The surface this nanobody covers is a stretch of strands and loops where exposed leucines lie among charged side chains, many of them arginines. It belongs to a bacterial protein annotated as a pyridoxamine 5'-phosphate oxidase putative domain-containing protein. All structures and binding outcomes here are computed predictions, and none comes from an experiment.

Target sequence: MASPSDRFRQIISYALVTGRDAHGKPTLGAVTSARARVQPSRRLIRDAGGNEHLASHVIYTDAPLTLLHRLWLPGEDTSDFNRARRPVAVDELVDGAGMVRFRKVWL

Starting nanobody, which is the first lead: EVQLVESGGRLVRTGGSLRLSCAASGRTFRTAEYGWFRQAPGKEREVVAAINWNSPITWHADFVKGRFTISRDNAKNTVYLQMNSLKPEDTAVYYCAAVAVPDDSPEPQDYWGQGTQVTVSS

The predicted pose of the binder on its target:
Amino acid sequence: MASPSDRFRQIISYALVTGRDAHGKPTLGAVTSARARVQPSRRLIRDAGGNEHLASHVIYTDAPLTLLHRLWLPGEDTSDFNRARRPVAVDELVDGAGMVRFRKVWL
Amino acid sequence: EVQLVESGGRLVRTGGSLRLSCAASGRTFRTAEYGWFRQAPGKEREVVAAINWNSPITWHADFVKGRFTISRDNAKNTVYLQMNSLKPEDTAVYYCAAVAVPDDSPEPQDYWGQGTQVTVSS
Repeated sequence: MASPSDRFRQIISYALVTGRDAHGKPTLGAVTSARARVQPSRRLIRDAGGNEHLASHVIYTDAPLTLLHRLWLPGEDTSDFNRARRPVAVDELVDGAGMVRFRKVWL
Repeated sequence: EVQLVESGGRLVRTGGSLRLSCAASGRTFRTAEYGWFRQAPGKEREVVAAINWNSPITWHADFVKGRFTISRDNAKNTVYLQMNSLKPEDTAVYYCAAVAVPDDSPEPQDYWGQGTQVTVSS
């Protein structure tokens, strides 16, 4: 049976927020690439503050993404930190035995 | 202002155990997701473990699975990292971080602690 990871054919990039500068703006660490499946979405998703957000994308990946990461979709300019996207929500996906771990990231 | 304060880092021998604590002080949060991160000298900061705002969902990096466990005590507004079977490559400054919504704000914000040093000797 094919697993979800067999369909991770795209490349996303991501960086960890490492702190804040003097103006309170996040600083980013090194950019890393990962395999992913990126899909358009129009689903309402609640963020950590309980605010509804109309998600533009959902991303499936085994990369260790958290809400403290920022990411770029395939083909986006990773030198442009202003266009790095903040995840709205990150869900963990597990198989029926609780063994396989993937992230479902809403943008 | 909200402050995250880590404690518990110290020198231990290979195979030893430590428990790190991260206490949030100042303003209270309506919701918070916490993470433990680490940075060894000359290396990039990396995520170690995370705990979601709607416990009991936790996540641990593969390089620490079976050895480290993140947990939280909501009554104490404190997050822990239990570290077992420590190895020299676990030597790093460990940081607590949060994505949290303060009681007086509609927006989630990112918070970082100052770090606590963990050193694992041979």

Round 1 makes the substitutions E33R in CDR1 and P106G in CDR3, and predicted binding is greatly impaired. In the current lead, E33 rests against target L67, and the backbone of P106 hydrogen-bonds to target N51. The variant has no reliable pose. Either the charge reversal or a loop loosened by glycine could be responsible.

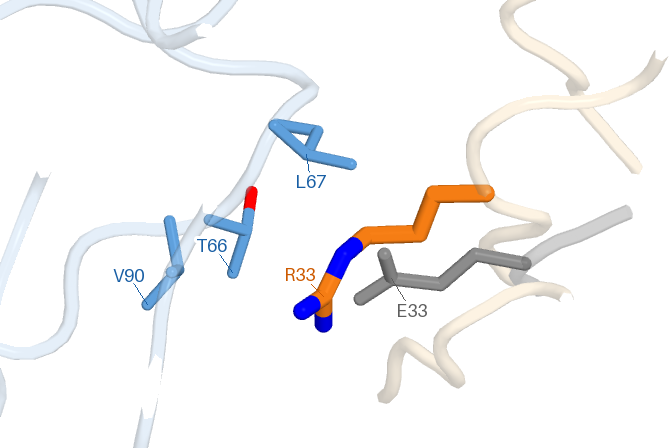
E33R beside target T66, L67 and V90, with the old side chain gray, the new one orange and target residues blue. Dashes in these pictures mark polar contacts in a single prediction; the discussion ignores those that don't recur across predictions.

Following N52M in CDR2 and D110K in CDR3 in round 2, the modelled complex shows severely impaired binding. N52 only grazes target V90, but D110 forms salt bridges with target R20, R70 and R86 and touches L68. No dependable pose emerges. Lysine would face repulsion among those arginines, which makes it the likelier cause.

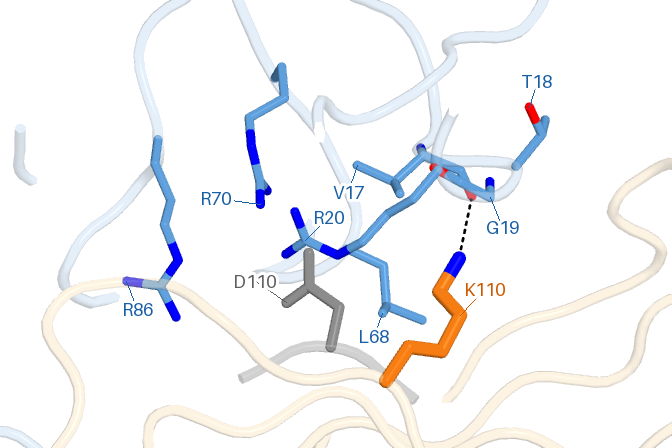
D110K with target R20, L68, R70 and R86.

With V99E alone in round 3, the binder is expected to bind far less strongly. V99, in CDR3, sits against target L67 and L68. The variant cannot be placed with confidence, probably because burying a carboxylate against leucines costs it its water and offers nothing in return.

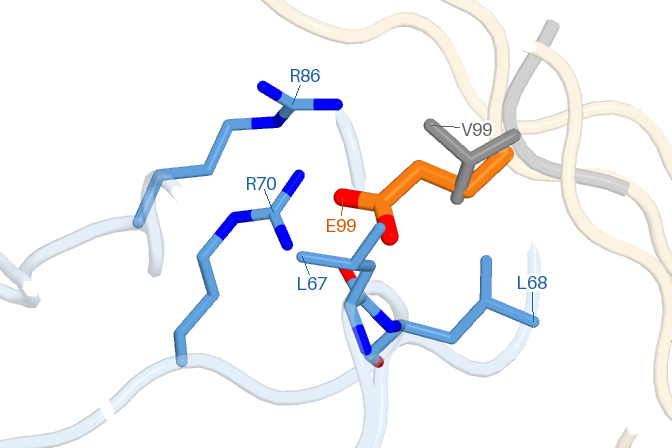
V99E laid onto the earlier pose, with target L67, L68, R70 and R86.

In round 4, predicted binding under W59N in CDR2 and D110M is impaired. W59 lies against target P64 and R103, a surface asparagine is too small to cover, and methionine cannot replace the salt bridges of D110. The new pose is uncertain, and the effects cannot be separated.

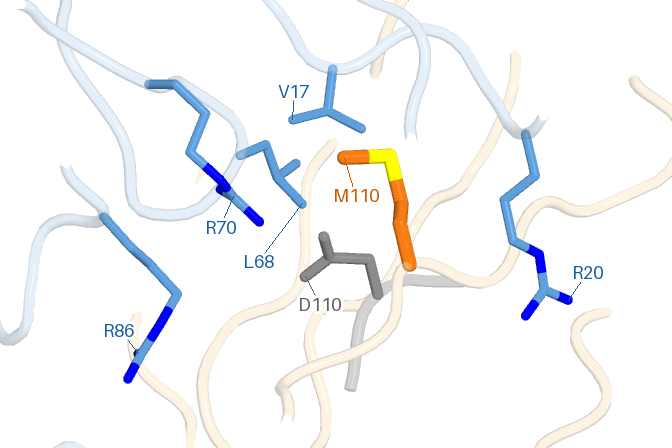
D110M with target V17, R20, L68, R70 and R86.

Following T31R in CDR1 and V99A in round 5, the complex shows weaker computed binding. T31 hydrogen-bonds to the backbone of target A48, and a long arginine may not reproduce that geometry. Alanine stays nonpolar but offers less surface to the target leucines. Without a trustworthy pose, both explanations remain tentative.

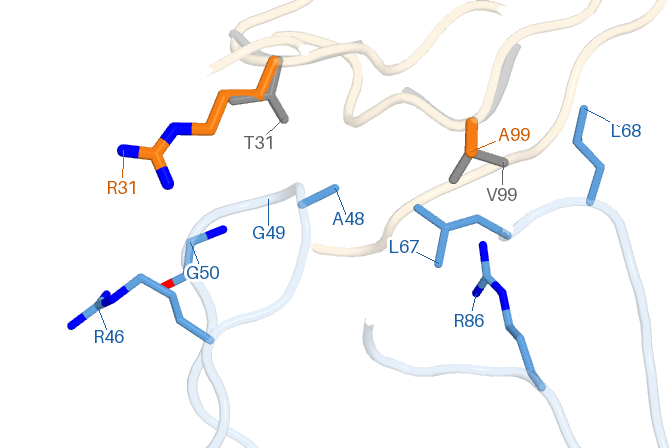
T31R and V99A with target A48, G49, L67 and L68.

Given I57E in CDR2 in round 6, the binder is predicted to bind about as strongly as before. I57 has no lasting target contact, while glutamate comes near the like charge of target D91. Elsewhere, binder A32 meets target A48, E33 hydrogen-bonds to the target L67 backbone, and the P108 backbone bonds to target R86, while T31 loses its bond. These shifts may cancel, and the substitution is not kept.

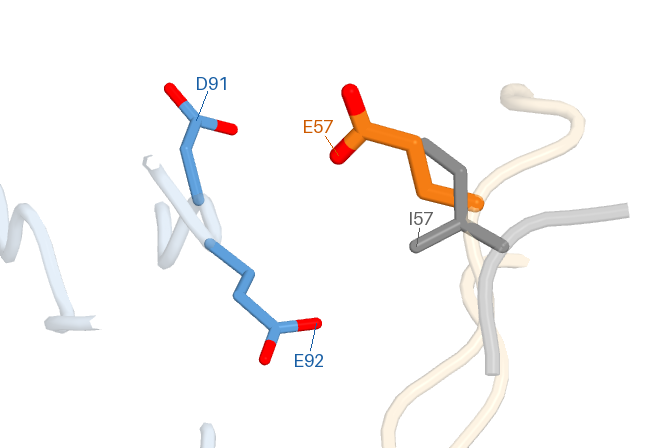
I57E with target D91 and E92.

Under T31V and V99D in round 7, modelled binding is greatly impaired. Valine lacks the hydroxyl that T31 offers to target A48, and aspartate puts charge where V99 meets target L67 and L68. The pose is unresolved, but the resemblance to V99E suggests that this patch rejects acids.

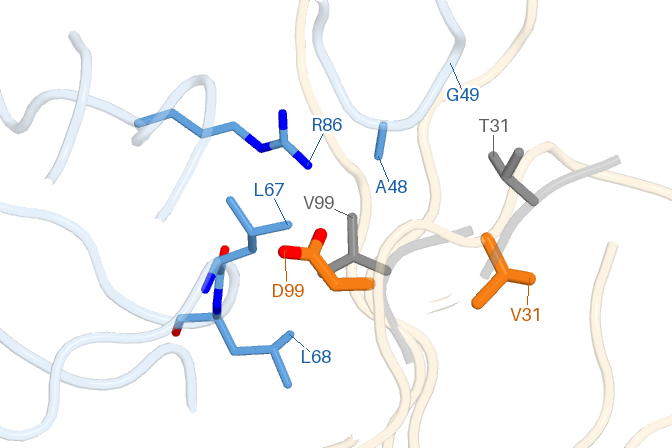
V99D and T31V laid onto the earlier pose, with target A48, G49, L67 and L68.

Following E33P and P106L in round 8, the predicted complex shows impaired binding. The original residues contact target L67 and N51, respectively, and the variant yields no convincing pose. Adding a proline to one loop while removing one from another could reshape both.

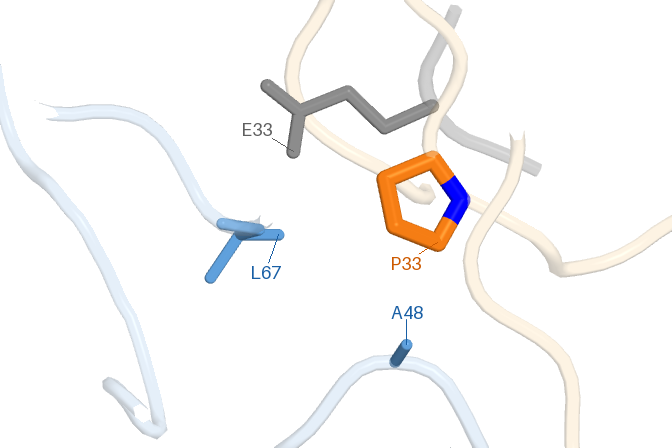
E33P with target A48 and L67.

With W59E alone in round 9, the binder is expected to bind much less strongly. The broad ring that covers target P64 and R103 is gone, and the variant finds no reliable placement. A possible charge pairing with that arginine apparently cannot make up for the lost packing, a reading that also fits W59N.

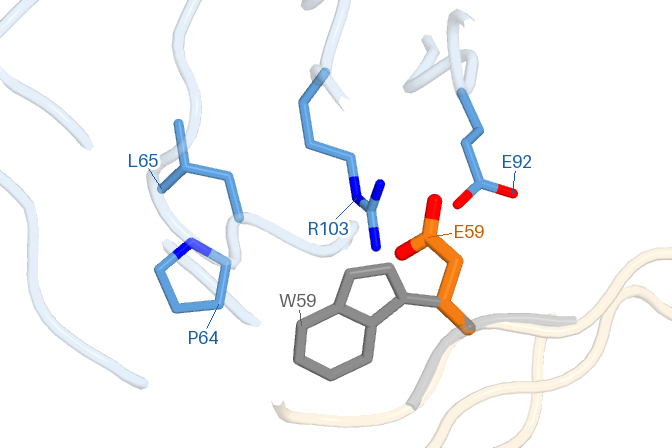
W59E laid onto the earlier pose, with target P64, L65, E92 and R103.

In round 10, predicted binding under N52Q is improved. Where asparagine hardly reaches target V90, glutamine hydrogen-bonds to its backbone. The extra methylene plausibly brings the same amide within range of the strand. Binder E33 also gains a hydrogen bond to the target L67 backbone. The N52Q design becomes the current lead.

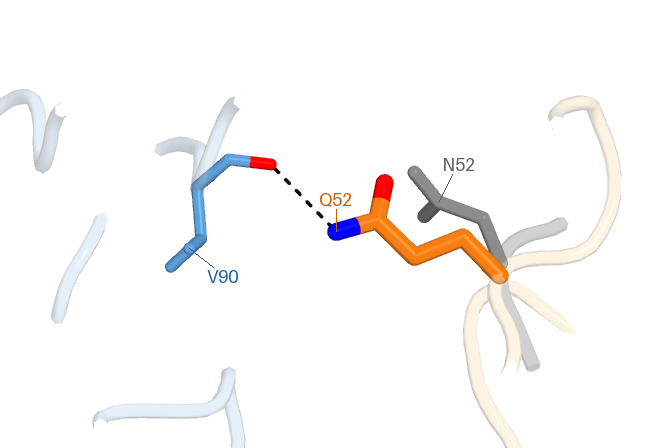
N52Q with target V90.

Following A32K in CDR1 and P108L in CDR3 in round 11, the modelled complex shows impaired binding. Lysine keeps alanine's contact with target A48, adds L67 and hydrogen-bonds to the target V88 backbone. Leucine settles against target R86, which proline only brushes. However, binder E44 loses its hydrogen bond to target A30, V101 leaves target G49, and P106 releases target N51. The losses may outweigh the local gains, and the current lead stands.

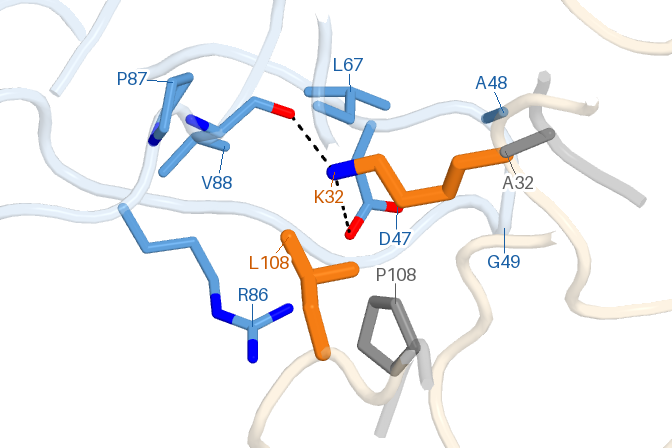
A32K and P108L with target A48, L67, R86 and V88.

Given Y34M in CDR1 in round 12, the binder is predicted to bind about as strongly as the current lead. Neither side chain makes sustained contact with the target, which probably explains the indifference. The bond from binder E44 to target A30 disappears here too, so it seems dispensable. Y34M is not carried forward.

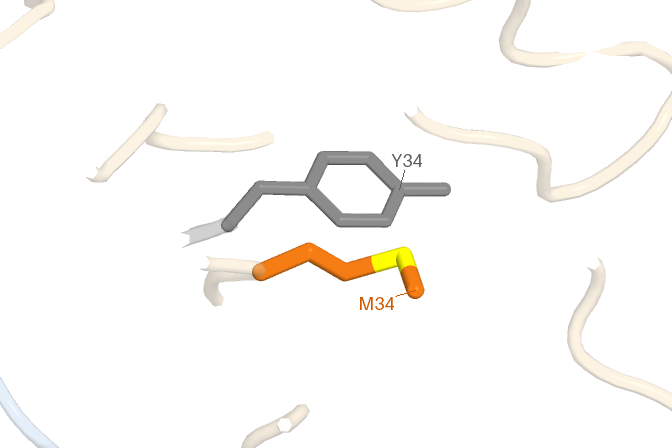
Y34M, with no target residue close enough to be drawn.

Under A32Y and the reversion Q52N in round 13, computed binding is impaired. Tyrosine extends alanine's contact with target A48 to D47 and L67, but asparagine gives up the hydrogen bond to target V90. That loss agrees with round 10, although the tyrosine's own effect is unknown.

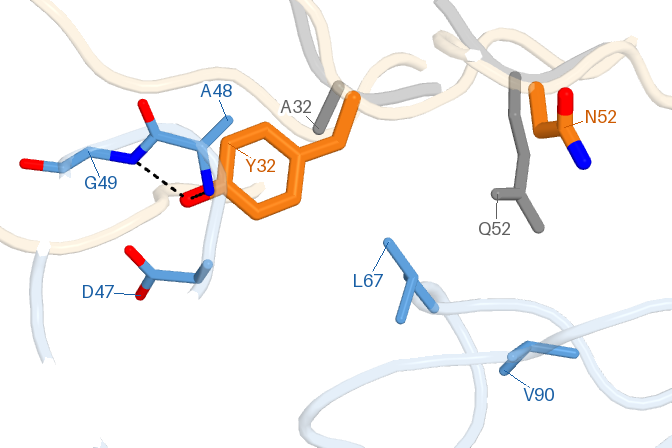
A32Y and Q52N with target D47, A48, L67 and V90.

Following A32K and the CDR2 substitution N54R in round 14, the predicted complex shows greatly improved binding. N54 has no stable contact, whereas R54 forms a salt bridge with target D91, lies along target D47 and A48, and hydrogen-bonds to the target R46 backbone. Its own backbone pairs with that of target A48. K32, replacing an alanine that touches target A48, now forms a salt bridge with target D47, contacts A48 and G49, and hydrogen-bonds to N51.

Elsewhere, binder V47 gains contact with target T66 and Q52 with target A48, while binder R45 trades its hydrogen bond to target T18 for packing. The contacts of binder V101 and P106 are lost again, so they appear not to be essential. Matching the target's aspartates with long basic side chains is the likely benefit, though neither substitution is tested alone. Both join N52Q in the current lead.

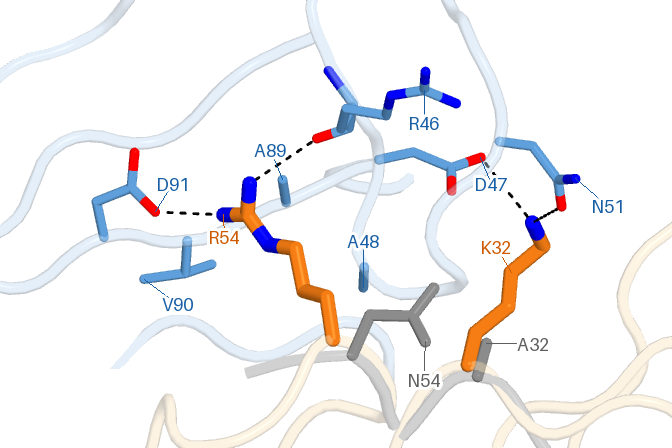
N54R and A32K, with the old binder laid onto the new pose, near target R46, D47, A48, N51 and D91.

With Q109E in CDR3 in round 15, the binder is expected to bind far less strongly. Glutamine skims target R86, and glutamate only skims R20 and R86, forming no salt bridge. Binder W53 loses its backbone pairing with target A48, K32 leaves target G49, and R45 leaves target T18. Binder K65 approaches the like charge of target R101, and P108 gains packing with target R86. The local contacts do not explain so large a drop.

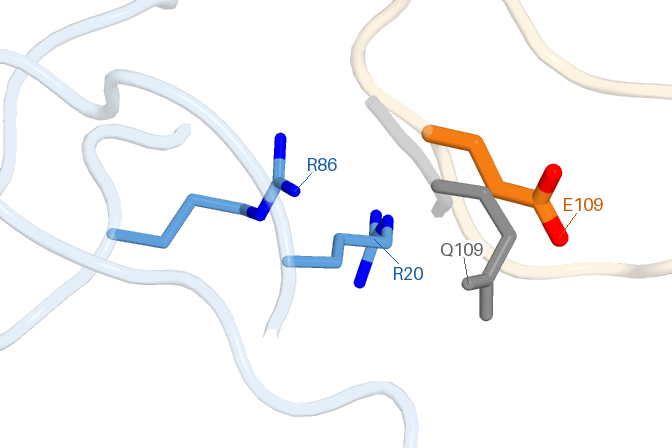
Q109E with target R20 and R86.

In round 16, modelled binding under the CDR2 substitutions A50Q and R54Y is severely impaired. Position 50 makes only marginal contact with target T66 either way. Tyrosine rests on target A48 and G49 but lacks arginine's salt bridge to target D91 and its hydrogen bonds. Binder K32, E44 and V47 also lose interactions with target G49, A30 and H69, respectively. The contacts point toward R54Y, though crowding by the larger glutamine cannot be excluded.

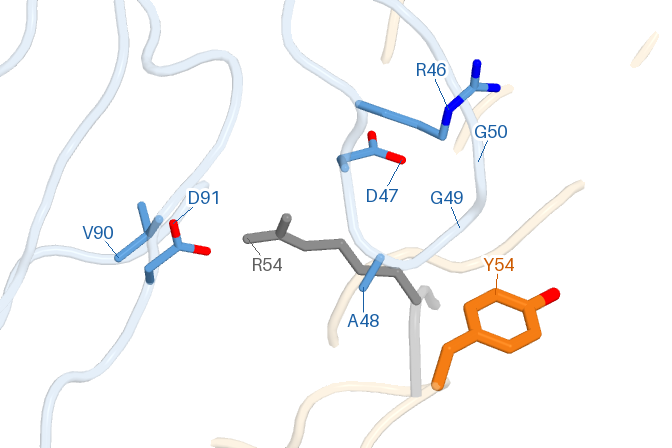
R54Y with target R46, D47, A48, G49 and D91.

The best design overall is that of round 14, carrying A32K, N52Q and N54R. Its interface is modelled with confidence, and its predicted binding is far better than that of the start.

Final sequence: EVQLVESGGRLVRTGGSLRLSCAASGRTFRTKEYGWFRQAPGKEREVVAAIQWRSPITWHADFVKGRFTISRDNAKNTVYLQMNSLKPEDTAVYYCAAVAVPDDSPEPQDYWGQGTQVTVSS

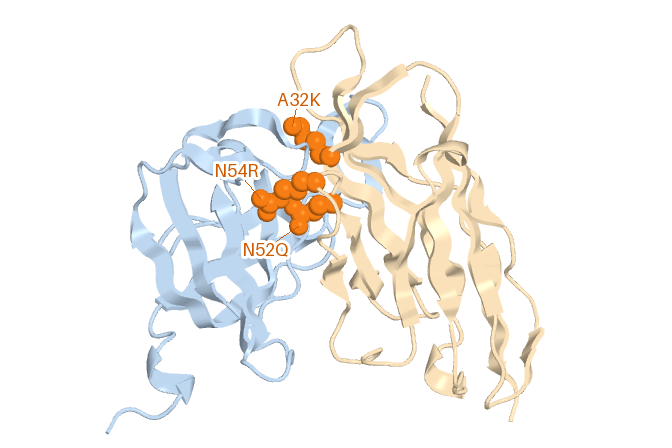
The final complex, with the target pale blue, the binder pale orange and the A32K, N52Q and N54R side chains as orange spheres.

The predictions favor a binder that covers the target's leucines with nonpolar side chains: V99 on target L67 and L68, and framework F37 and W112 on target L16 and L68. They favor a large aromatic at binder position 59, against target P64 and R103, and an acid at position 110, facing target R70 and R86. Glutamine at position 52 reaches the target V90 backbone, while lysine at 32 and arginine at 54, taken together, complement target D47 and D91 and engage the loop around A48.

The clearest things to avoid are glutamate at binder positions 59, 99 and 109, each heavily penalized on its own, even though target arginines lie near. Paired substitutions also argue, less directly, against removing the charge at 54 or 110 and against changing E33 and P106 together. The substitutions tried at positions 34 and 57, which begin without steady target contact, bring no predicted gain.